# Shaping a minibinder for a Cohnella PqqD family chaperone

A phenylalanine set among aliphatic side chains marks the helical groove of this target, a lasso peptide biosynthesis PqqD family chaperone from Cohnella. Beside the groove lies a sheet with an exposed edge and face.

Target sequence: MEAWGDTAVAIDAGCAIWRREGCLASEMRGETILFSLGSGKYYNLGVVGGRIWELLEAPRGALDLTDALTAEFDVERERCARQVDGFLRMLLREALIEVRPA

Starting binder: SGGGGSADAAALDLLKNFNIHRFPENAEEIYDHLDSLVEQLREQSEEKRDIYLRLIKRRMRQVDEDSSEYKILKELSEVLEELKEEEEQ

Folding the sequences together gives this model.
């Protein structure tokens, strides 16, 4: 039951997503730009990714993010949830967020 | 159900819109964001600002003092030091 593979594992709905420290954000033409002070990397999250980052000012679950985005954008919920999950996994890979039990 | 012609659906392709750049190659572009970065720093807690100041100073020792990255980091560090002094008063 605890033998999770490192592939195909969605972020658990019972977990909260937290921003890691050491990232600064800026807006350019509606897109959010992140600077990682520790790694020297700079990320363009785009418009919707920037909105996700803004929502993560406080810890949130992946379902909370999906709810917020479907309320704001005219998008099918199941597709939105898959996109959010993939995006969060990219942020996790870059050590920009962490996942904790809620 | 399926937003086939929706601009929102196209904009939601989060993975295609996610781009990574290394600091030295894009430092001049980042400089245009300085005011926004300063505002972000002002919104952080005292504890987070202390962490950020230490990270910034460590990074400054690793980059060329003539670089745009150094200039950005120096500006941010001065803001953080000013805010720290205000909190101690």
């Amino acid at each position: 039951m605890e033998a999770w593979g490192d592939t195909a594992v969605a972020i658990d709905a019972g977990c909260a997503i937290w921003r890691r420290e050491g990232c600064l954000a800026s807006e350019m033409r509606g897109e959010t730009i992140l600077f990682s002070l520790g790694s020297g990397k700079y990320y363009n999250l785009g418009v919707v990714g920037g909105r996700i980052w803004e929502l993560l000012e406080a810890p949130r679950g992946a379902l909370d993010l999906t709810d917020a985005l479907t309320a704001e954008f005219d998008v099918e919920r199941e597709r939105c949830a898959r996109q959010v999950d993939g995006f969060l996994r990219m942020l996790l890979r870059e050590a920009l967020i962490e996942v904790r039990p809620a | 159900s399926g937003g086939g012609g929706s601009a929102d659906a196209a904009a939601l392709d989060l993975l295609k819109n996610f781009n990574i750049h290394r600091f030295p190659e894009n430092a001049e572009e980042i400089y245009d964001h300085l005011d926004s970065l300063v505002e972000q720093l002002r919104e952080q807690s005292e504890e987070k600002r202390d962490i950020y100041l230490r990270l910034i100073k460590r990074r400054m020792r690793q980059v060329d003092e003539d670089s745009s990255e150094y200039k950005i980091l120096k500006e941010l560090s001065e803001v953080l030091e000013e805010l720290k002094e205000e909190e101690e008063q």

All structures and binding effects described here are computed, not measured.

The binder initially rests Leu12, Leu14 and Phe18 in the groove, pairs a short strand with the target's Tyr42 and Asn44, and lays two helices across the sheet. Each round alters the template, the best design so far.

## Round 1: L12Y/H33R/Y52H/L55Y

What happens when the binder's loop and helices change together? The combination is predicted to be harmful. In the template, Leu12 touches the target's Val48 and Val75, while His33 and Tyr52 hydrogen-bond to target Ser26 and Glu21, respectively. The variant cannot be placed reliably, so the cause stays open.

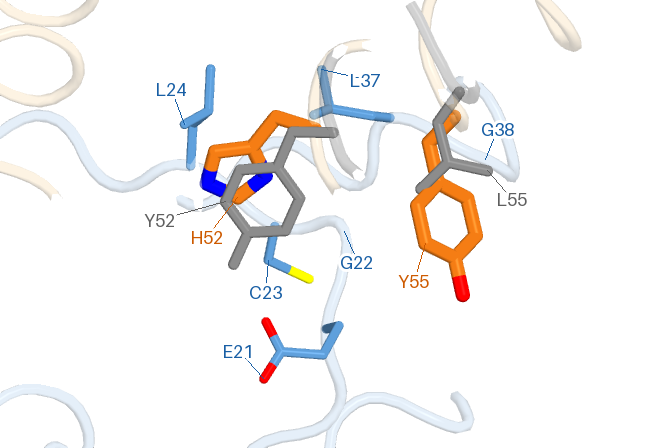
Y52H and L55Y near target Glu21 and Leu37, with old side chains gray, new ones orange and target residues blue. The close-ups each come from a single predicted structure, whose polar contacts are dashed; some don't hold up in repeat predictions, and the text doesn't count them.

## Round 2: L12Q/H21A/Y52F/E87D

How does a polar residue at binder position 12 fare in this set? The changes are predicted to be harmful, and no dependable pose emerges. Glutamine may suit the greasy groove poorly, but the binder also gives up His21's ring against target Tyr42 and Tyr52's hydroxyl near target Glu21.

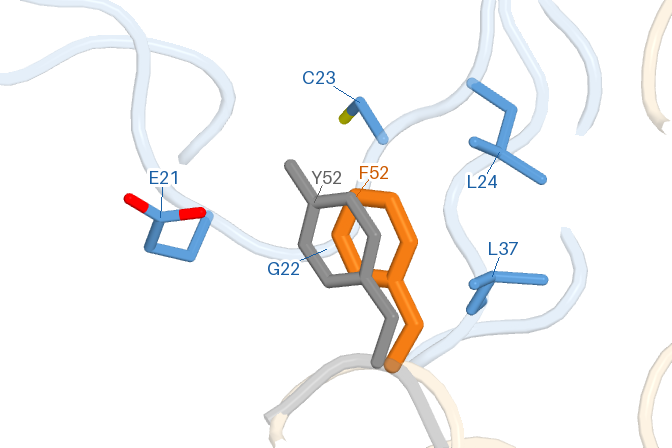
Y52F beside target Glu21, Leu24 and Leu37.

## Round 3: A11P/L37Y

What do a loop proline and a helix tyrosine bring? The pair is predicted to be helpful and enters the template. Binder Tyr37 keeps leucine's contacts with target Leu24 and Phe35 and adds Ser26, plausibly covering the sheet more fully. Pro11 only grazes target Arg79 but may stiffen the loop, so neither change takes sole credit.

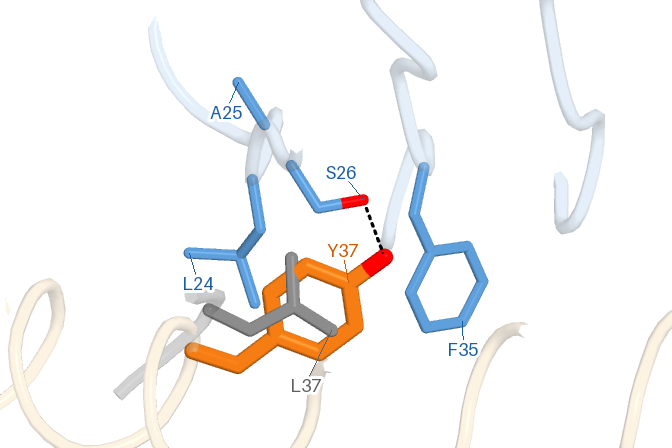
L37Y with target Leu24, Ala25, Ser26 and Phe35.

## Round 4: L12I/I56Y/Q62M/E69M

Can isoleucine replace binder Leu12 alongside these helix changes? This round is predicted to be very harmful. In the template, Leu12 meets target Val48 and Val75, and Ile56 meets target Leu37. Altered branching or added bulk could disturb these fits, but there is no trustworthy pose to check.

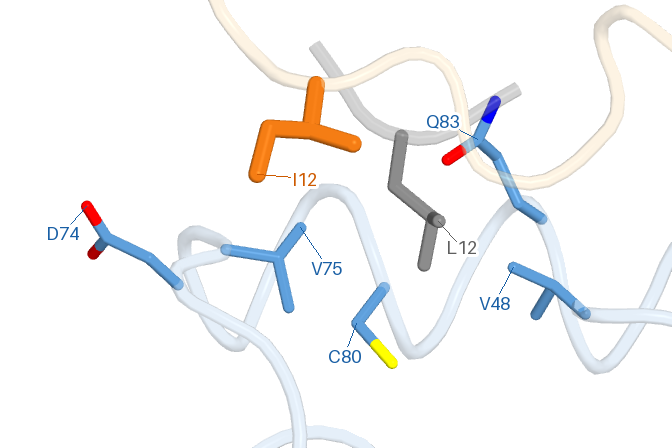
L12I near target Val48, Val75 and Gln83.

## Round 5: L14K/L55R

What if two binder leucines become positively charged? The swap is predicted to be very harmful. Leu14 nestles among target Val48, Ile52, Val84 and Phe87, whereas Lys14 finds no lasting contact, probably because burying a charge is costly. The binder shifts, and Arg55 trades packing against target Leu37 for a hydrogen bond to Glu21's backbone.

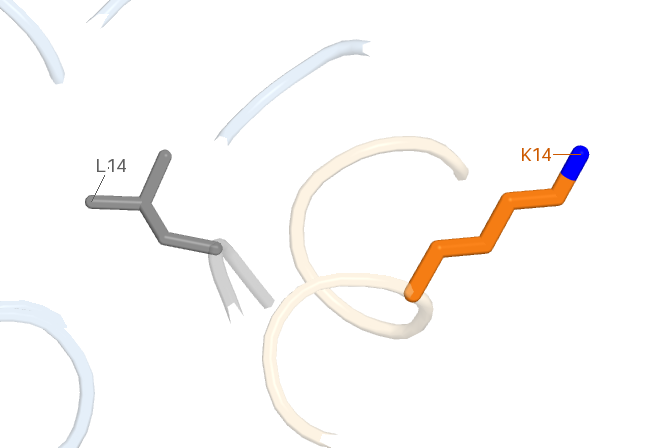
L14K, with the old binder overlaid on the new pose.

## Round 6: S1H/H33N/Q40L

How does the first helix respond to asparagine and leucine? With S1H, they are predicted to be harmful. Binder Asn33 still touches target Ser26, and position 1 stays free. Leu40 cannot make glutamine's hydrogen bond to the backbone of target Ala25, a possible reason for the decline.

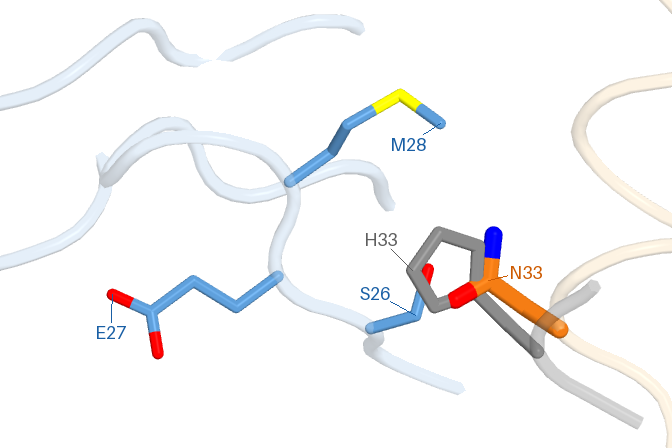
H33N beside target Ser26, Glu27 and Met28.

## Round 7: L12I/F23Y/Y52F/E69P

What comes of exchanging aromatics while adding isoleucine and proline? The result is predicted to be harmful. In a shifted pose, binder Tyr23 reaches more of the sheet, but Ile12 slips from target Val48 and Val75, and Phe52 lacks the hydrogen bond to target Glu21. These losses may outweigh the gain.

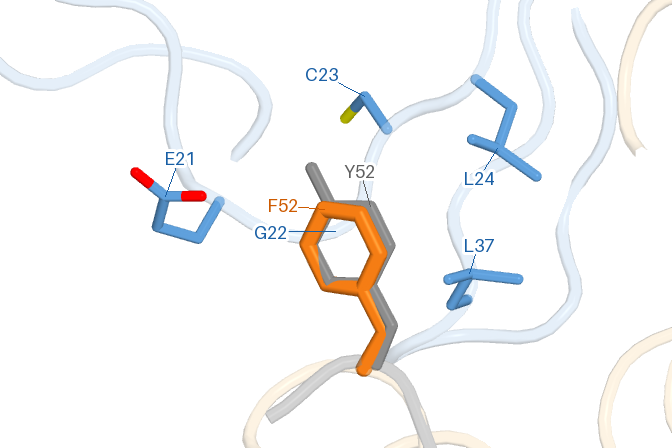
Y52F with target Glu21, Gly22 and Leu37.

## Round 8: L15F/N19Q/R22D/D50K

Does the groove have room for another ring? This set is predicted to be helpful and is carried forward. Binder Leu15 touches target Phe87 and Met90, while Phe15 reaches among Val48, Gly49, Ile52, Gln83, Val84 and Phe87. The binder's Leu14 moves toward target Val75 and Cys80. Fuller hydrophobic packing is a likely explanation, since the other changes alter few contacts, though Phe15 is not tested alone.

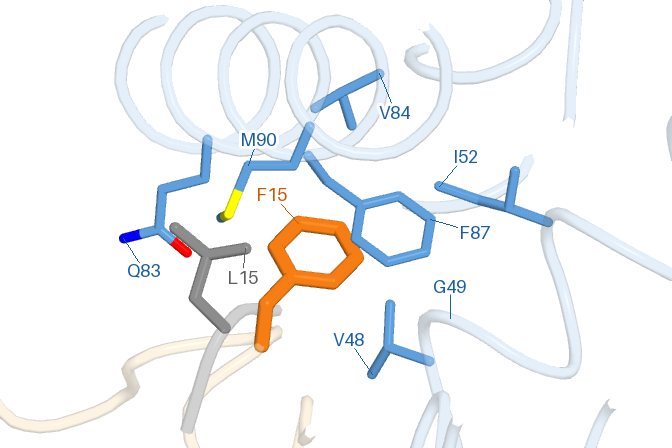
L15F among target Val48, Ile52, Val84 and Phe87.

## Round 9: H21G/Q40E

What follows from glycine in the strand and glutamate in the helix? Together they are predicted to be very harmful. Binder Gly21 keeps the backbone pairing with target Tyr42 but loses the side-chain packing, and may loosen the strand. Glu40 still bonds to target Ala25 but leaves Leu24.

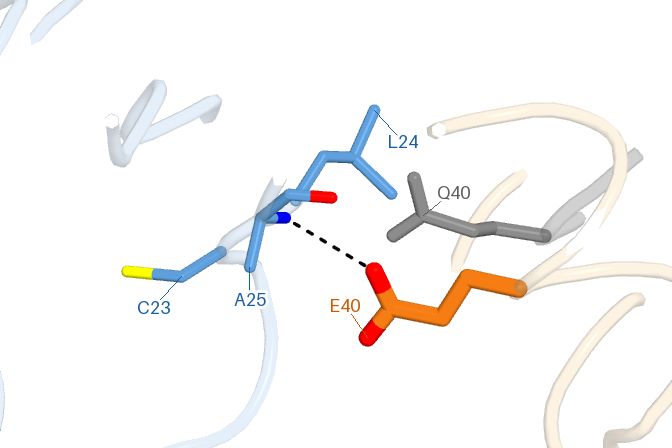
Q40E beside target Cys23, Leu24 and Ala25.

## Round 10: L12M/F15V/D22S/S36L

Would a different hydrophobic mix serve? This one is predicted to be harmful. Binder Met12 and Leu36 gain packing, but Val15 sits by target Gly86 and Met90, away from phenylalanine's pocket. Binder Leu14 slides back toward target Val84 and Phe87, apparently undoing the arrangement from round 8.

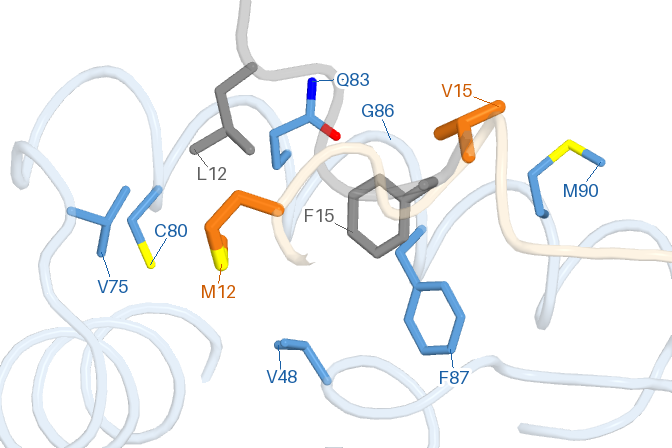
F15V and L12M near target Val48, Cys80 and Met90, with the old binder overlaid on the new pose.

## Round 11: A10E/N17Q

Do longer side chains in the loop matter? These are predicted to be harmless, leaving binding about level, and the template stays. Binder Gln17 retains the hydrogen bond to target Glu31 and adds one to Val47's backbone, without evident benefit. Glu10 makes no stable contact.

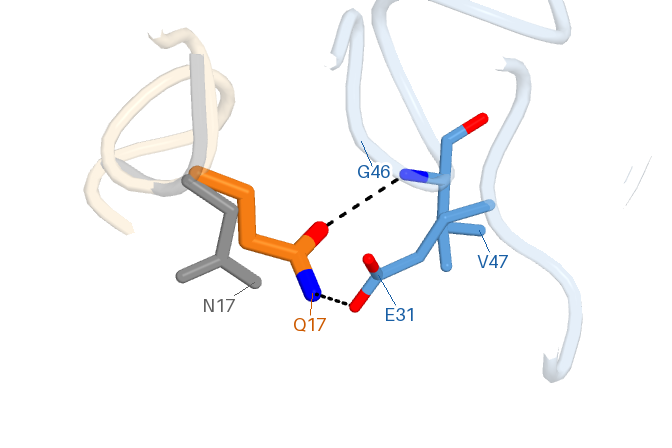
N17Q with target Glu31, Gly46 and Val47.

## Round 12: G5N/A27K/E46R

What about changes outside the interface? These are predicted to be harmful. None of these binder positions holds on to the target before or after, and the contact shifts elsewhere offer no clear explanation.

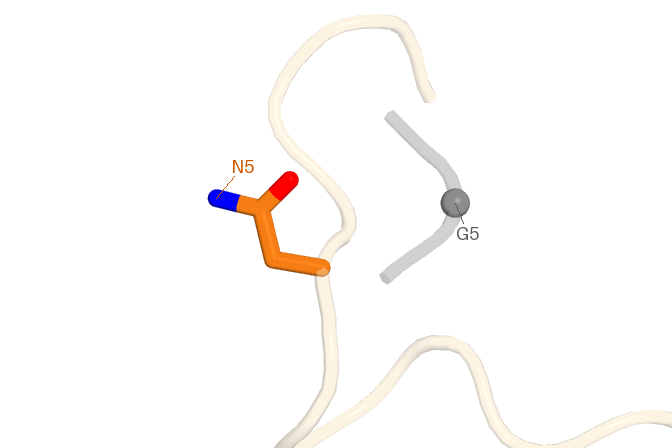
G5N, with the old binder superimposed on the new pose.

## Round 13: Q40E/I56T/I72F

How does Q40E fare in different company? The trio is predicted to be helpful and joins the template. Binder Phe72 reaches target Phe35, which Ile72 does not, and His33 gains packing against target Met28 and Ile33. Glu40 keeps the bond to target Ala25, while Thr56 largely withdraws from target Leu37. The new aromatic contact may drive the gain, and the result casts suspicion on H21G in round 9.

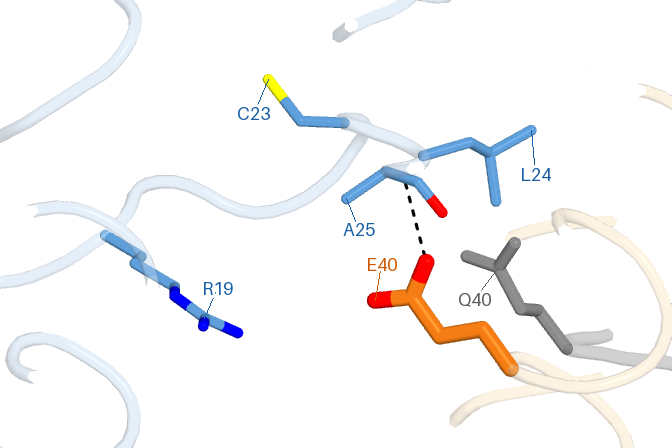
Q40E near target Arg19, Leu24 and Ala25.

## Round 14: L12V/L41H/L55K

Are these binder leucines replaceable? The replacements are predicted to be very harmful. His41 loses contact with target Leu24, and Lys55 turns from target Leu37 toward Glu21, while Val12 preserves the backbone bond to target Gln83. Uncovering the target's two leucines probably contributes.

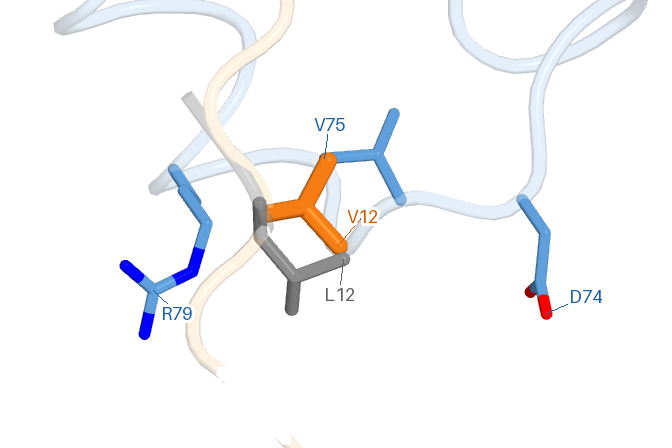
L12V near target Asp74, Val75 and Arg79.

## Round 15: H21I/Y37H/L41S/K48R

What does a more polar first helix do in this combination? The round is predicted to be very harmful, with no reliable placement of the binder. The template's Tyr37 and Leu41 both cover target Leu24, and its His21 lies against target Tyr42, so lost packing is a plausible cause.

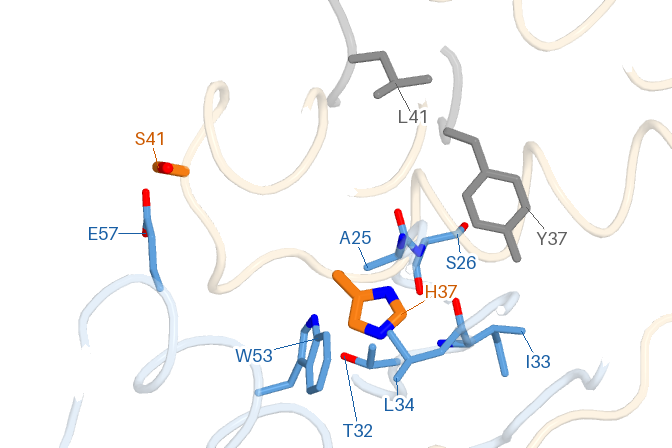
Y37H and L41S near target Ala25, Ser26 and Ile33, with the variant overlaid on the earlier pose.

## Round 16: L14I/F15R/Y37I/E69D

Can arginine and isoleucine stand in for the binder's rings? This set is predicted to be very harmful. Arg15 leaves the pocket for target Met90, and Ile14 moves in. Binder Ile37 keeps target Leu24 and Phe35 but loses Ala25, Ser26 and the hydrogen bond to Ile33's backbone. Either missing ring could matter.

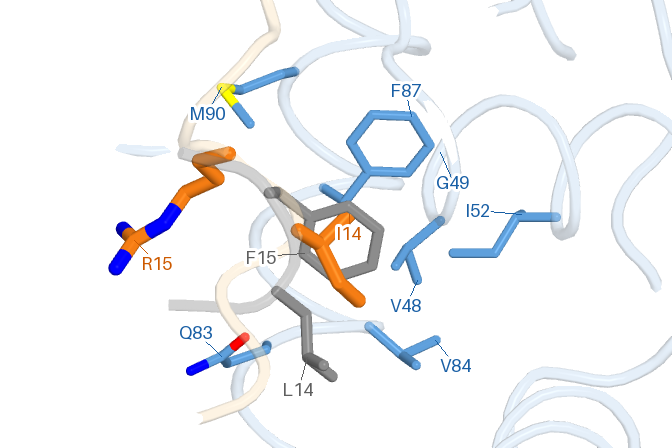
L14I and F15R with target Val48, Ile52, Phe87 and Met90.

## What does this target want from a binder?

The best design comes from round 13 and is predicted to bind far better than the start. It carries A11P/L15F/N19Q/R22D/L37Y/Q40E/D50K/I56T/I72F.

Final binder: SGGGGSADAAPLDLFKNFQIHDFPENAEEIYDHLDSYVEELREQSEEKRKIYLRLTKRRMRQVDEDSSEYKFLKELSEVLEELKEEEEQ

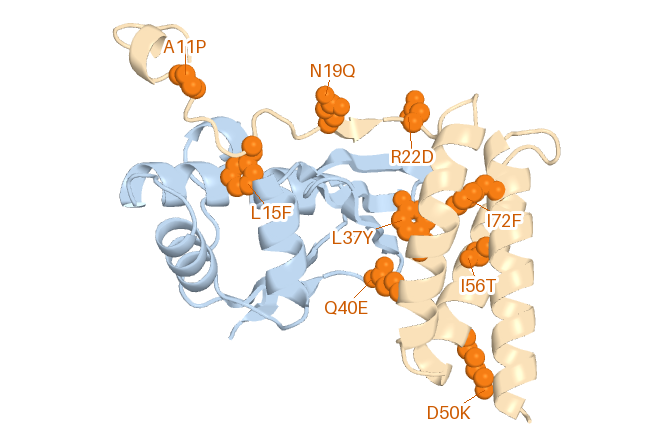
The final complex, with the target pale blue, the binder pale orange and side chains that differ from the start as orange spheres.

In the groove, the predictions favor hydrophobic binder side chains: Leu14 by target Val75 and Cys80, Phe15 by Ile52 and Phe87, and Phe18 by Leu45 and Leu91. Along the sheet's edge, they favor backbone pairing through binder positions 19 and 21, with histidine against target Tyr42.

Across the sheet's face, they favor binder Tyr37 and Phe72 on target Phe35, and binder Leu41, Tyr52 and Leu55 over target Leu24 and Leu37. Polar side chains at binder positions 33, 36 and 40 supply hydrogen bonds to target Ser26 and Ala25.

The predictions disfavor positive charge at binder positions 14 and 15, a small residue at 15, glycine at 21, polar residues at 41 and replacing Leu12. Because every round combines changes, each of these preferences remains an inference.